User: The target is the hydrogenase assembly protein HypC from Bacillota: MCLAVPLKITEINGNDALAEIEGVKRKIRVDFIENPSVGDYVIVHAGFAIEKLEEEHALENLKLIKEVTDALESI

The starting antibody Fv is: VH: QVQLQQSGPRLVRPSQTLSLTCAISGDSDPDDIILDSWIRQSPSRGLEWLGRTSNYEPNSNEYAVSVKSRITVNPDTSRNQFTLQLNSVTPEDTALYYCARIDFGFGGKKVVYWGQGTLVTVSS VL: QSALTQPASVSGSPGQSITISCTGTSSDVRGFKMLTWYQQHPDKAPKVLLYYASKRPSGVSSRFSGSKSGNTASLTISGLQAEDQADYHCSSLVNVDRWVFGGGTKLTVL

The two are predicted to dock like this:
Amino acid sequence: MCLAVPLKITEINGNDALAEIEGVKRKIRVDFIENPSVGDYVIVHAGFAIEKLEEEHALENLKLIKEVTDALESI
Amino acid sequence: QVQLQQSGPRLVRPSQTLSLTCAISGDSDPDDIILDSWIRQSPSRGLEWLGRTSNYEPNSNEYAVSVKSRITVNPDTSRNQFTLQLNSVTPEDTALYYCARIDFGFGGKKVVYWGQGTLVTVSS
Amino acid sequence: QSALTQPASVSGSPGQSITISCTGTSSDVRGFKMLTWYQQHPDKAPKVLLYYASKRPSGVSSRFSGSKSGNTASLTISGLQAEDQADYHCSSLVNVDRWVFGGGTKLTVL
């Protein structure tokens, strides 16, 4: 199962952006996102944000990802 | 400054594997997002993208549906090159094959480099 | 099998302006932010003329300009010259997964 891992945009400069998950920053492109903003949660593929998520959905996905990761570590 | 140089056979028999190499001279900024692709061109289908690899995600290879079962694109970062393998070729795979690099740089810059092209004929 | 539609040919006289269209389906509209125009002379690889629908790389003549509206992009060549006779291709990236090309347009300069 492949859970969508949302990243939070922290900086934008034109079509370039920084995004993070769990404090880890990644350079991404936002060329495909309409009106990208700092604070948006995005799904990234091949270095590009391809979808913007509503904050509620993004936080739920992050919670699920943590639950799965914690379960795997307990095995 | 960046140049793509192709090599490989120009004649391949049906059912064999077509193998081409794209060697890259010059350096891209290591912080850039790089998409390295194989594209082919024929009179009947025009330009047709076959597949690509990316430096952003190590297992992010993507292939065209039409060739997905037969194609592999392999990066070789130690030699600054990438290869195409297309298995089980037929005469319909006869085409002019190009490698290409898209370099997405800082500030939204986009640069596309093309190899010189290799005409590959698939024939008995 | 191309998702982008171009006219097969266009023609013009030296000094005139011509326009080449590139029309996508509604499912391609997201990729039009990444639309790129290529010029291809016989026996040569394609060369970028415009990216992001209208941006010119360094070294490309200002006679080449681009625009888009809805699901149609346009390449305009003003002040036609003999060396503009070539094939012109539009392309886009669809969800970053695929590089998609138009069928190409042959420009004849009469």
């Amino acid at each position: 199962m492949c859970l969508a891992v949302p990243l939070k945009i922290t900086e934008i400069n034109g079509n370039d952006a920084l995004a993070e998950i769990e404090g880890v920053k990644r350079k991404i492109r936002v060329d495909f996102i309409e009106n990208p903003s700092v604070g948006d949660y995005v799904i990234v593929h091949a270095g590009f944000a391809i979808e913007k998520l509503e904050e509620e959905h993004a936080l739920e996905n992050l919670k699920l990802i943590k639950e799965v990761t914690d379960a795997l570590e307990s095995i | 400054q960046v140049q793509l140089q192709q090599s490989g056979p120009r004649l391949v028999r049906p059912s064999q594997t077509l193998s081409l190499t794209c060697a890259i001279s010059g350096d891209s900024d290591p912080d850039d997002i790089i998409l390295d692709s194989w594209i082919r061109q024929s009179p009947s289908r025009g330009l047709e993208w076959l597949g690509r690899t990316s430096n952003y995600e190590p297992n992010s290879n993507e292939y065209a549906v039409s060739v997905k079962s037969r194609i592999t694109v392999n990066p070789d970062t130690s030699r600054n090159q990438f290869t195409l393998q297309l298995n089980s070729v037929t005469p319909e795979d006869t085409a002019l094959y190009y490698c290409a690099r898209i370099d997405f740089g800082f500030g939204g810059k986009k640069v596309v480099y093309w190899g010189q092209g290799t005409l590959v004929t698939v024939s008995s | 099998q191309s998702a982008l539609t171009q006219p097969a040919s266009v023609s013009g006289s030296p000094g005139q302006s011509i326009t080449i269209s590139c029309t996508g389906t509604s499912s391609d509209v997201r990729g039009f932010k990444m639309l790129t125009w290529y010029q291809q002379h016989p026996d040569k690889a394609p060369k970028v003329l415009l990216y992001y629908a209208s941006k010119r790389p360094s070294g490309v003549s200002s006679r080449f300009s681009g625009s888009k509206s809805g699901n149609t992009a346009s390449l305009t060549i003003s002040g036609l010259q003999a060396e503009d006779q070539a094939d012109y291709h539009c392309s886009s990236l669809v969800n970053v997964d695929r590089w998609v090309f138009g069928g190409g347009t042959k420009l004849t300069v009469l």

Where does it sit on HypC?

Expert: The modelled site spans strands and loops, with hydrophobic target residues such as F32, V44 and F48 alongside charged ones such as D16, R26 and R29. Numbering is sequential along each chain. None of these antibodies has been made or tested, so structures and outcomes alike are predictions.

User: As a first step, would you expect heavy-chain G107A to help engagement?

Expert: No, predicted engagement seems unaffected. In CDR-H3, glycine makes a backbone hydrogen bond to target D16, whereas alanine only grazes target N15 and D16. Heavy-chain Y56 gains a bond to the target K27 backbone, perhaps compensating. The starting design remains the baseline.

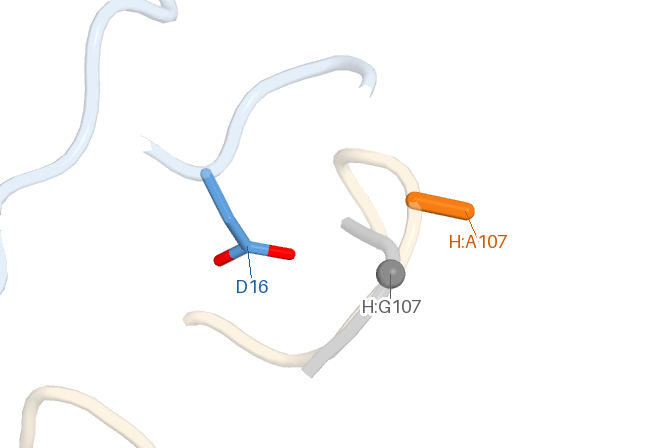
Heavy-chain G107A beside target D16, with the old residue gray, the new one orange and the target blue. Only one of the repeated predictions is pictured each time, with dashes for its possible hydrogen bonds; the text goes by what most predictions agree on, which may be fewer bonds.

User: How would you classify heavy-chain F106S?

Expert: As affinity-enhancing in the predictions. This CDR-H3 phenylalanine only brushes target N13 and D16, and serine brushes just D16. Removing a large hydrophobic ring that buries little may be the benefit. S106 enters the baseline.

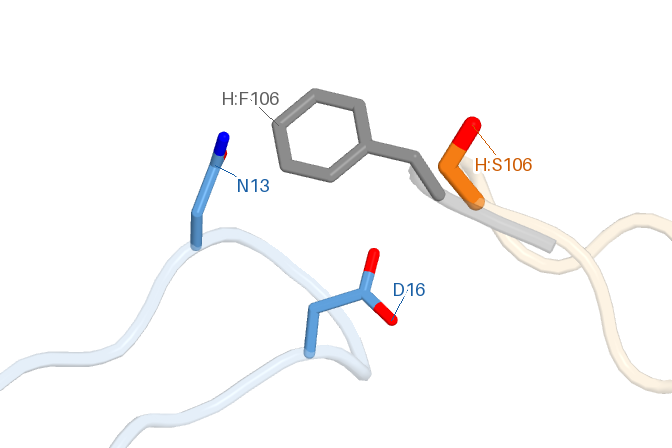
Heavy-chain F106S beside target N13 and D16.

User: Would light-chain V96P make it bind any differently?

Expert: Yes, it is predicted to bind more strongly. Proline in CDR-L3 keeps valine's packing against target F32, A46 and F48, though not H45. Light-chain L93 now meets target F32, while heavy-chain Y56 loses packing against target R26. Proline restricts the backbone and may steady the loop on this hydrophobic patch. It carries forward.

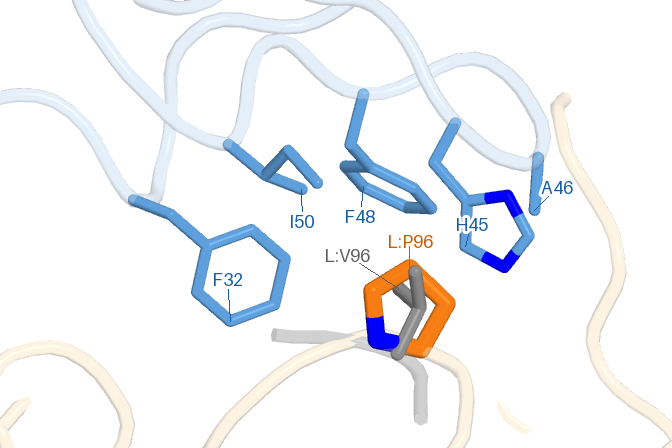
Light-chain V96P with target F32, H45, A46 and F48.

User: Does it bind better with heavy-chain L35Q and G107A together?

Expert: No, predicted binding is worse, so neither is kept. Position 35 in CDR-H1 still skims target F48, position 107 keeps its backbone bond to target D16, and light-chain P96 adds contact with target H45. These contacts do not explain the loss, though G107A's earlier neutrality casts suspicion on the polar glutamine.

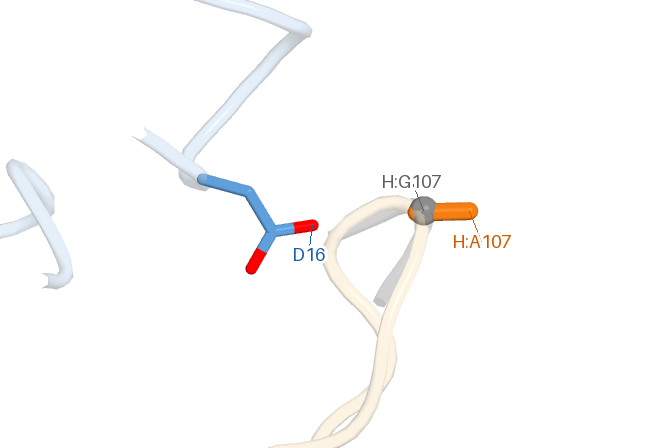
Heavy-chain G107A beside target D16.

User: How does heavy-chain S106W with light-chain M34L compare with the baseline?

Expert: It far outperforms the baseline in predicted affinity. Serine hardly reaches target D16 and R29, whereas tryptophan lies against target D16, A17, L18 and K27. Leucine in CDR-L1 keeps methionine's contacts with target D31 and F32. Heavy-chain D31, I33 and Y56 gain contacts with target K27, I28 and R26 respectively, while heavy-chain G105 loses a backbone bond to target R29. The broad indole plausibly suits this strand surface, but this step cannot separate the two replacements. Both are kept.

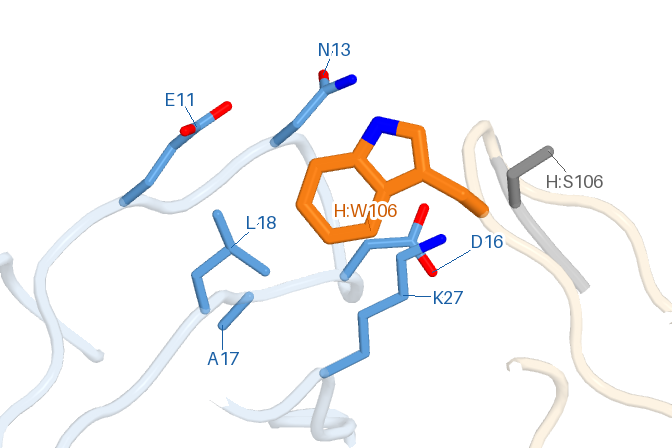
Heavy-chain S106W with target D16, A17, L18 and K27.

User: Would you expect heavy-chain W106F to help?

Expert: No, it is expected to hinder engagement. Phenylalanine retains target D16 and K27 but loses A17 and L18, and heavy-chain G108 loses its backbone bond to target D16. The smaller ring apparently cannot span the patch, so tryptophan stays.

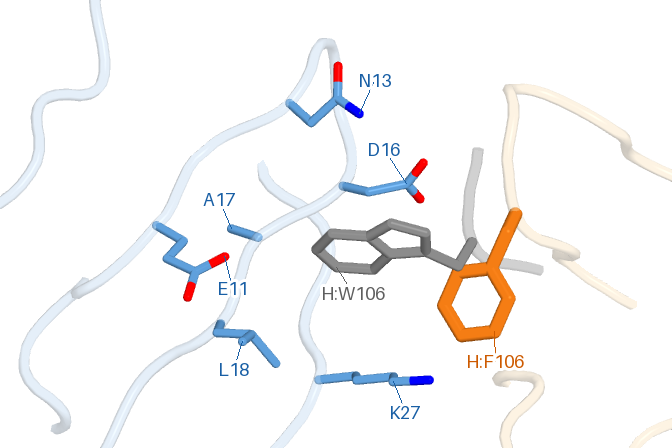
Heavy-chain W106F with target D16, A17, L18 and K27.

User: How would you classify heavy-chain Y56Q?

Expert: As affinity-reducing, by prediction. This CDR-H2 tyrosine hydrogen-bonds to target R26 and rests against target R26, V44, A46 and G47. Glutamine keeps only the last two. Heavy-chain D31 trades packing for a salt bridge with target K27, and heavy-chain E57 bonds to target H45 and A46, but these seem not to make up for the tyrosine, which stays.

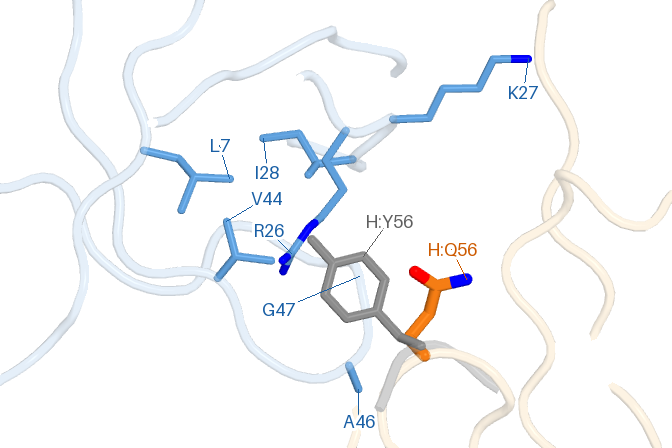
Heavy-chain Y56Q with target R26, V44, A46 and G47.

User: Would heavy-chain W106H change binding?

Expert: Yes, modelled binding is weaker. Histidine gives up tryptophan's packing and merely grazes target D16 and R29. The contacts that heavy-chain D31, I33 and Y56 gain alongside tryptophan disappear, although heavy-chain G105 recovers its bond. Histidine is probably too small and polar here, and is not kept.

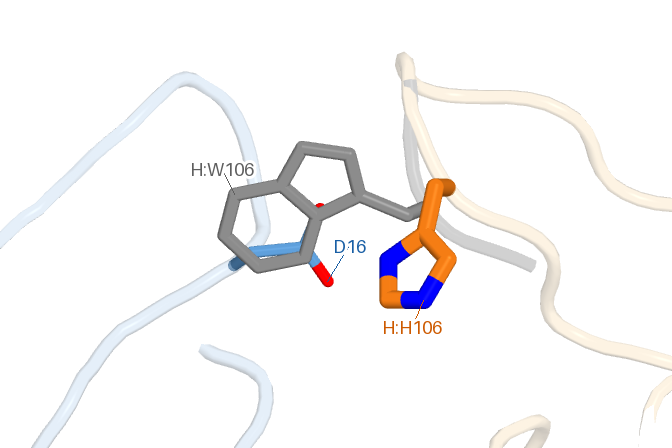
Heavy-chain W106H near target D16, with the old binder laid onto the new pose.

User: Does it bind better with heavy-chain W106E and light-chain K33H?

Expert: No, the prediction is far worse. Glutamate loses tryptophan's packing and puts a negative charge near target D16. In CDR-L1, histidine trades lysine's salt bridge with target E34 for packing on target F32, I33 and E34 and a bond to the target D31 backbone. Either replacement could contribute, and both are dropped.

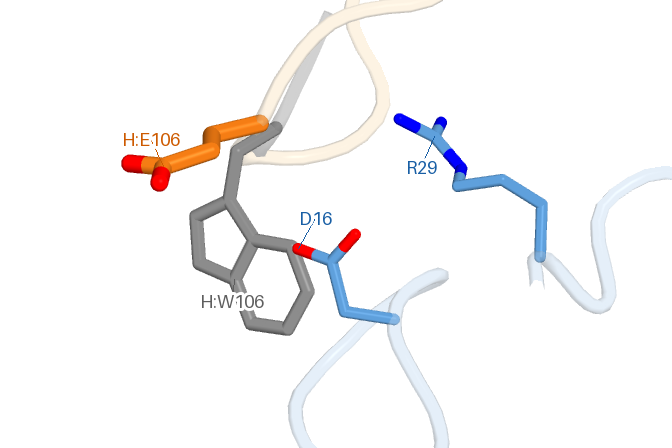
Heavy-chain W106E near target D16 and R29, with the old binder laid onto the new pose.

User: How does heavy-chain L35V compare with the baseline?

Expert: It falls far short in predicted affinity. Leucine lightly touches target A46 and F48, while valine makes no lasting contact. So small a change hardly explains the drop, though a shorter, beta-branched side chain might support the neighbouring loops poorly. Leucine stays.

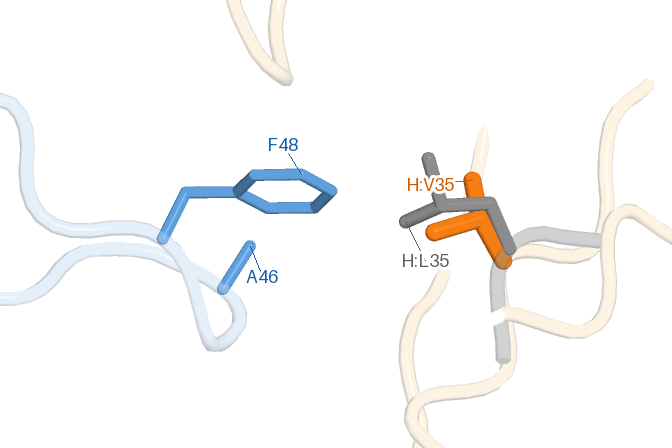
Heavy-chain L35V with target A46 and F48.

User: Would you expect light-chain L93I to help?

Expert: No, it is predicted to hinder engagement. This CDR-L3 leucine skims target F32 and F48, and isoleucine skims only F32. The two are equal in size, so shape probably matters. The baseline holds.

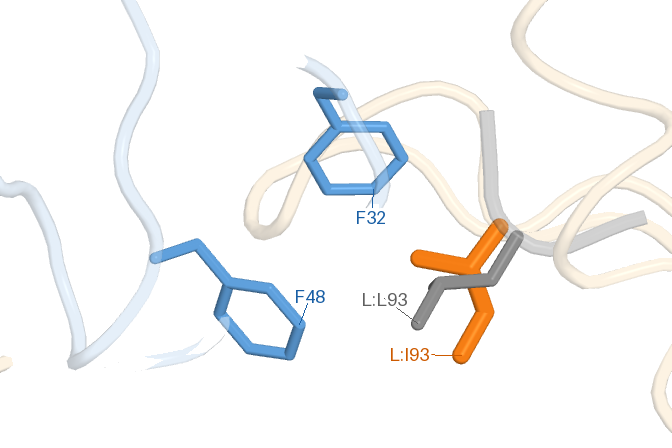
Light-chain L93I with target F32 and F48.

User: How would you classify heavy-chain D31W?

Expert: As neutral for predicted affinity. Both CDR-H1 side chains lean on target K27. Heavy-chain F104 gains a backbone bond to that lysine, while heavy-chain Y56 loses a bond to target R26. The added bulk brings no evident benefit, so aspartate stays.

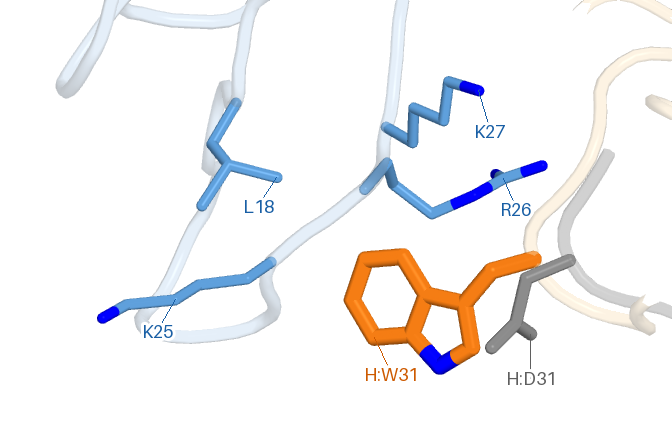
Heavy-chain D31W with target L18, K25, R26 and K27.

User: Would heavy-chain F104V with light-chain N95Y change binding?

Expert: Yes, predicted binding is far weaker. In the baseline, F104 in CDR-H3 rests against target R29 and F48, and N95 in CDR-L3 grazes target F32. The variant cannot be placed reliably on the target, so its contacts are unknown and neither replacement can be singled out. Both are dropped.

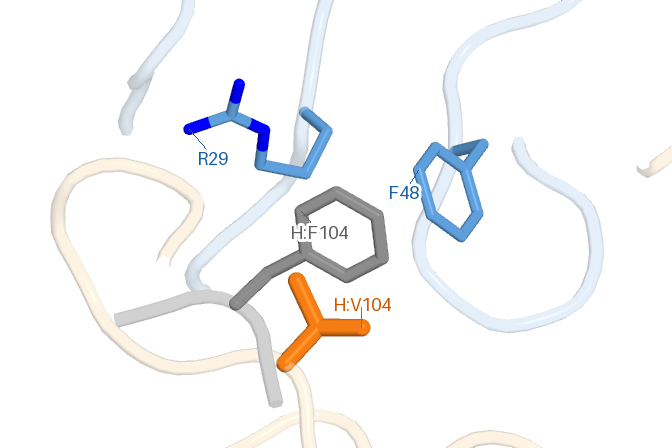
Heavy-chain F104V with target R29 and F48.

User: Does it bind better with heavy-chain G105E and light-chain L34R?

Expert: No, computed binding is worse. Glutamate in CDR-H3 makes a backbone bond to target R29, which glycine only brushes. Arginine bonds to the target F32 backbone but forfeits leucine's packing on target D31 and F32. Heavy-chain Y56 and G108 also lose backbone bonds. The losses may outweigh the gains, though responsibility is unclear. Neither replacement is kept.

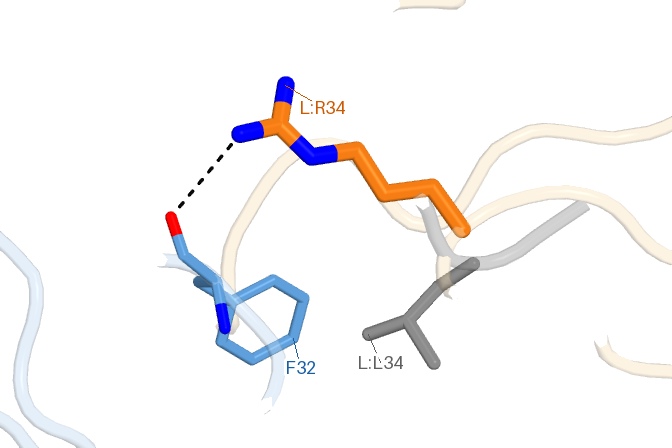
Light-chain L34R near target F32, with the old binder laid onto the new pose.

User: How does light-chain L93V compare with the baseline?

Expert: Its predicted affinity falls far short. Like isoleucine, valine keeps a faint contact with target F32 and loses F48. That alone hardly accounts for the drop. Beta-branching may fit poorly here, with reduced size compounding the problem. Leucine stays.

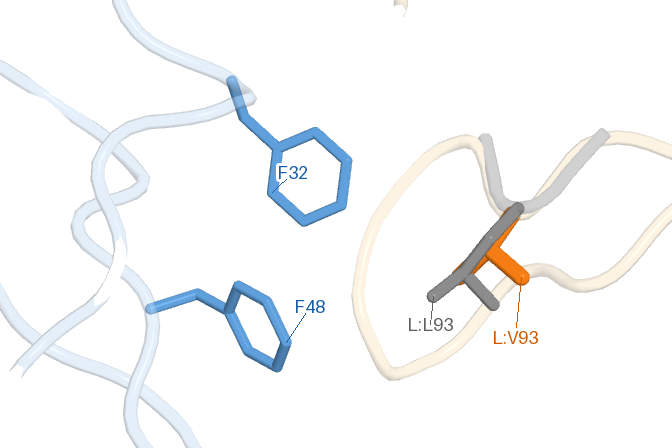
Light-chain L93V with target F32 and F48.

User: Would you expect heavy-chain L35Y to help?

Expert: No, predicted engagement is about the same. Tyrosine packs against target A46 and F48, which leucine only skims, and bonds to the A46 backbone. However, heavy-chain F104 loses packing on target R29, as does light-chain P96 on target A46, perhaps cancelling the gain. The baseline is unchanged.

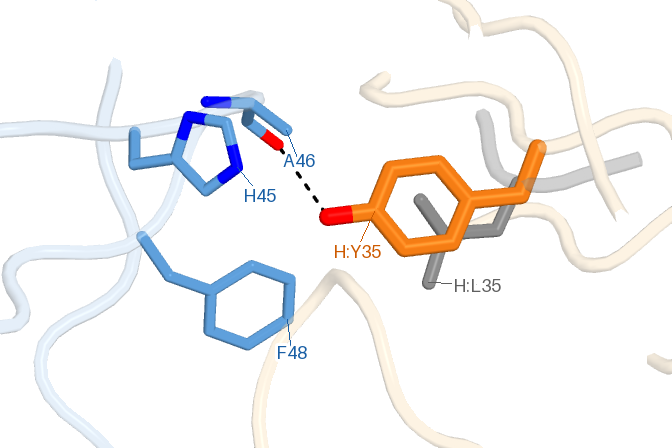
Heavy-chain L35Y with target H45, A46 and F48.

User: Which design ranks best overall?

Expert: The one carrying heavy-chain F106W and light-chain M34L and V96P relative to the start: VH: QVQLQQSGPRLVRPSQTLSLTCAISGDSDPDDIILDSWIRQSPSRGLEWLGRTSNYEPNSNEYAVSVKSRITVNPDTSRNQFTLQLNSVTPEDTALYYCARIDFGWGGKKVVYWGQGTLVTVSS VL: QSALTQPASVSGSPGQSITISCTGTSSDVRGFKLLTWYQQHPDKAPKVLLYYASKRPSGVSSRFSGSKSGNTASLTISGLQAEDQADYHCSSLVNPDRWVFGGGTKLTVL

It is predicted to bind far better than the starting design, with moderate confidence in the modelled interface.

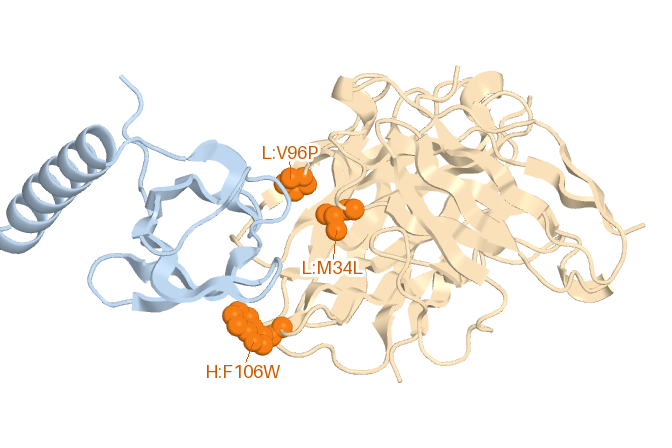
The final complex, with the target pale blue, the binder pale orange and side chains that differ from the start as orange spheres.

User: What does this target want from a binder?

Expert: The predictions favor broad aromatics on the heavy chain: W106 across target D16, A17, L18 and K27, and Y56 against target R26 and V44. Around target F32 and F48, they favor nonpolar packing from light-chain P96. Light-chain L34 and heavy-chain F104 join that patch, although no step isolates either. The best model also has polar links from heavy-chain G107 and G108 to target D16, and from light-chain K33, Y52 and D97 to target E34, R29 and H45 respectively.

Positions with little contact matter too: the predictions prefer leucine at light-chain 93 and leucine or tyrosine at heavy-chain 35. They argue against beta-branched residues at those two positions, against smaller or more polar substitutes for heavy-chain W106 and Y56, and against assuming that an extra hydrogen bond repays lost packing.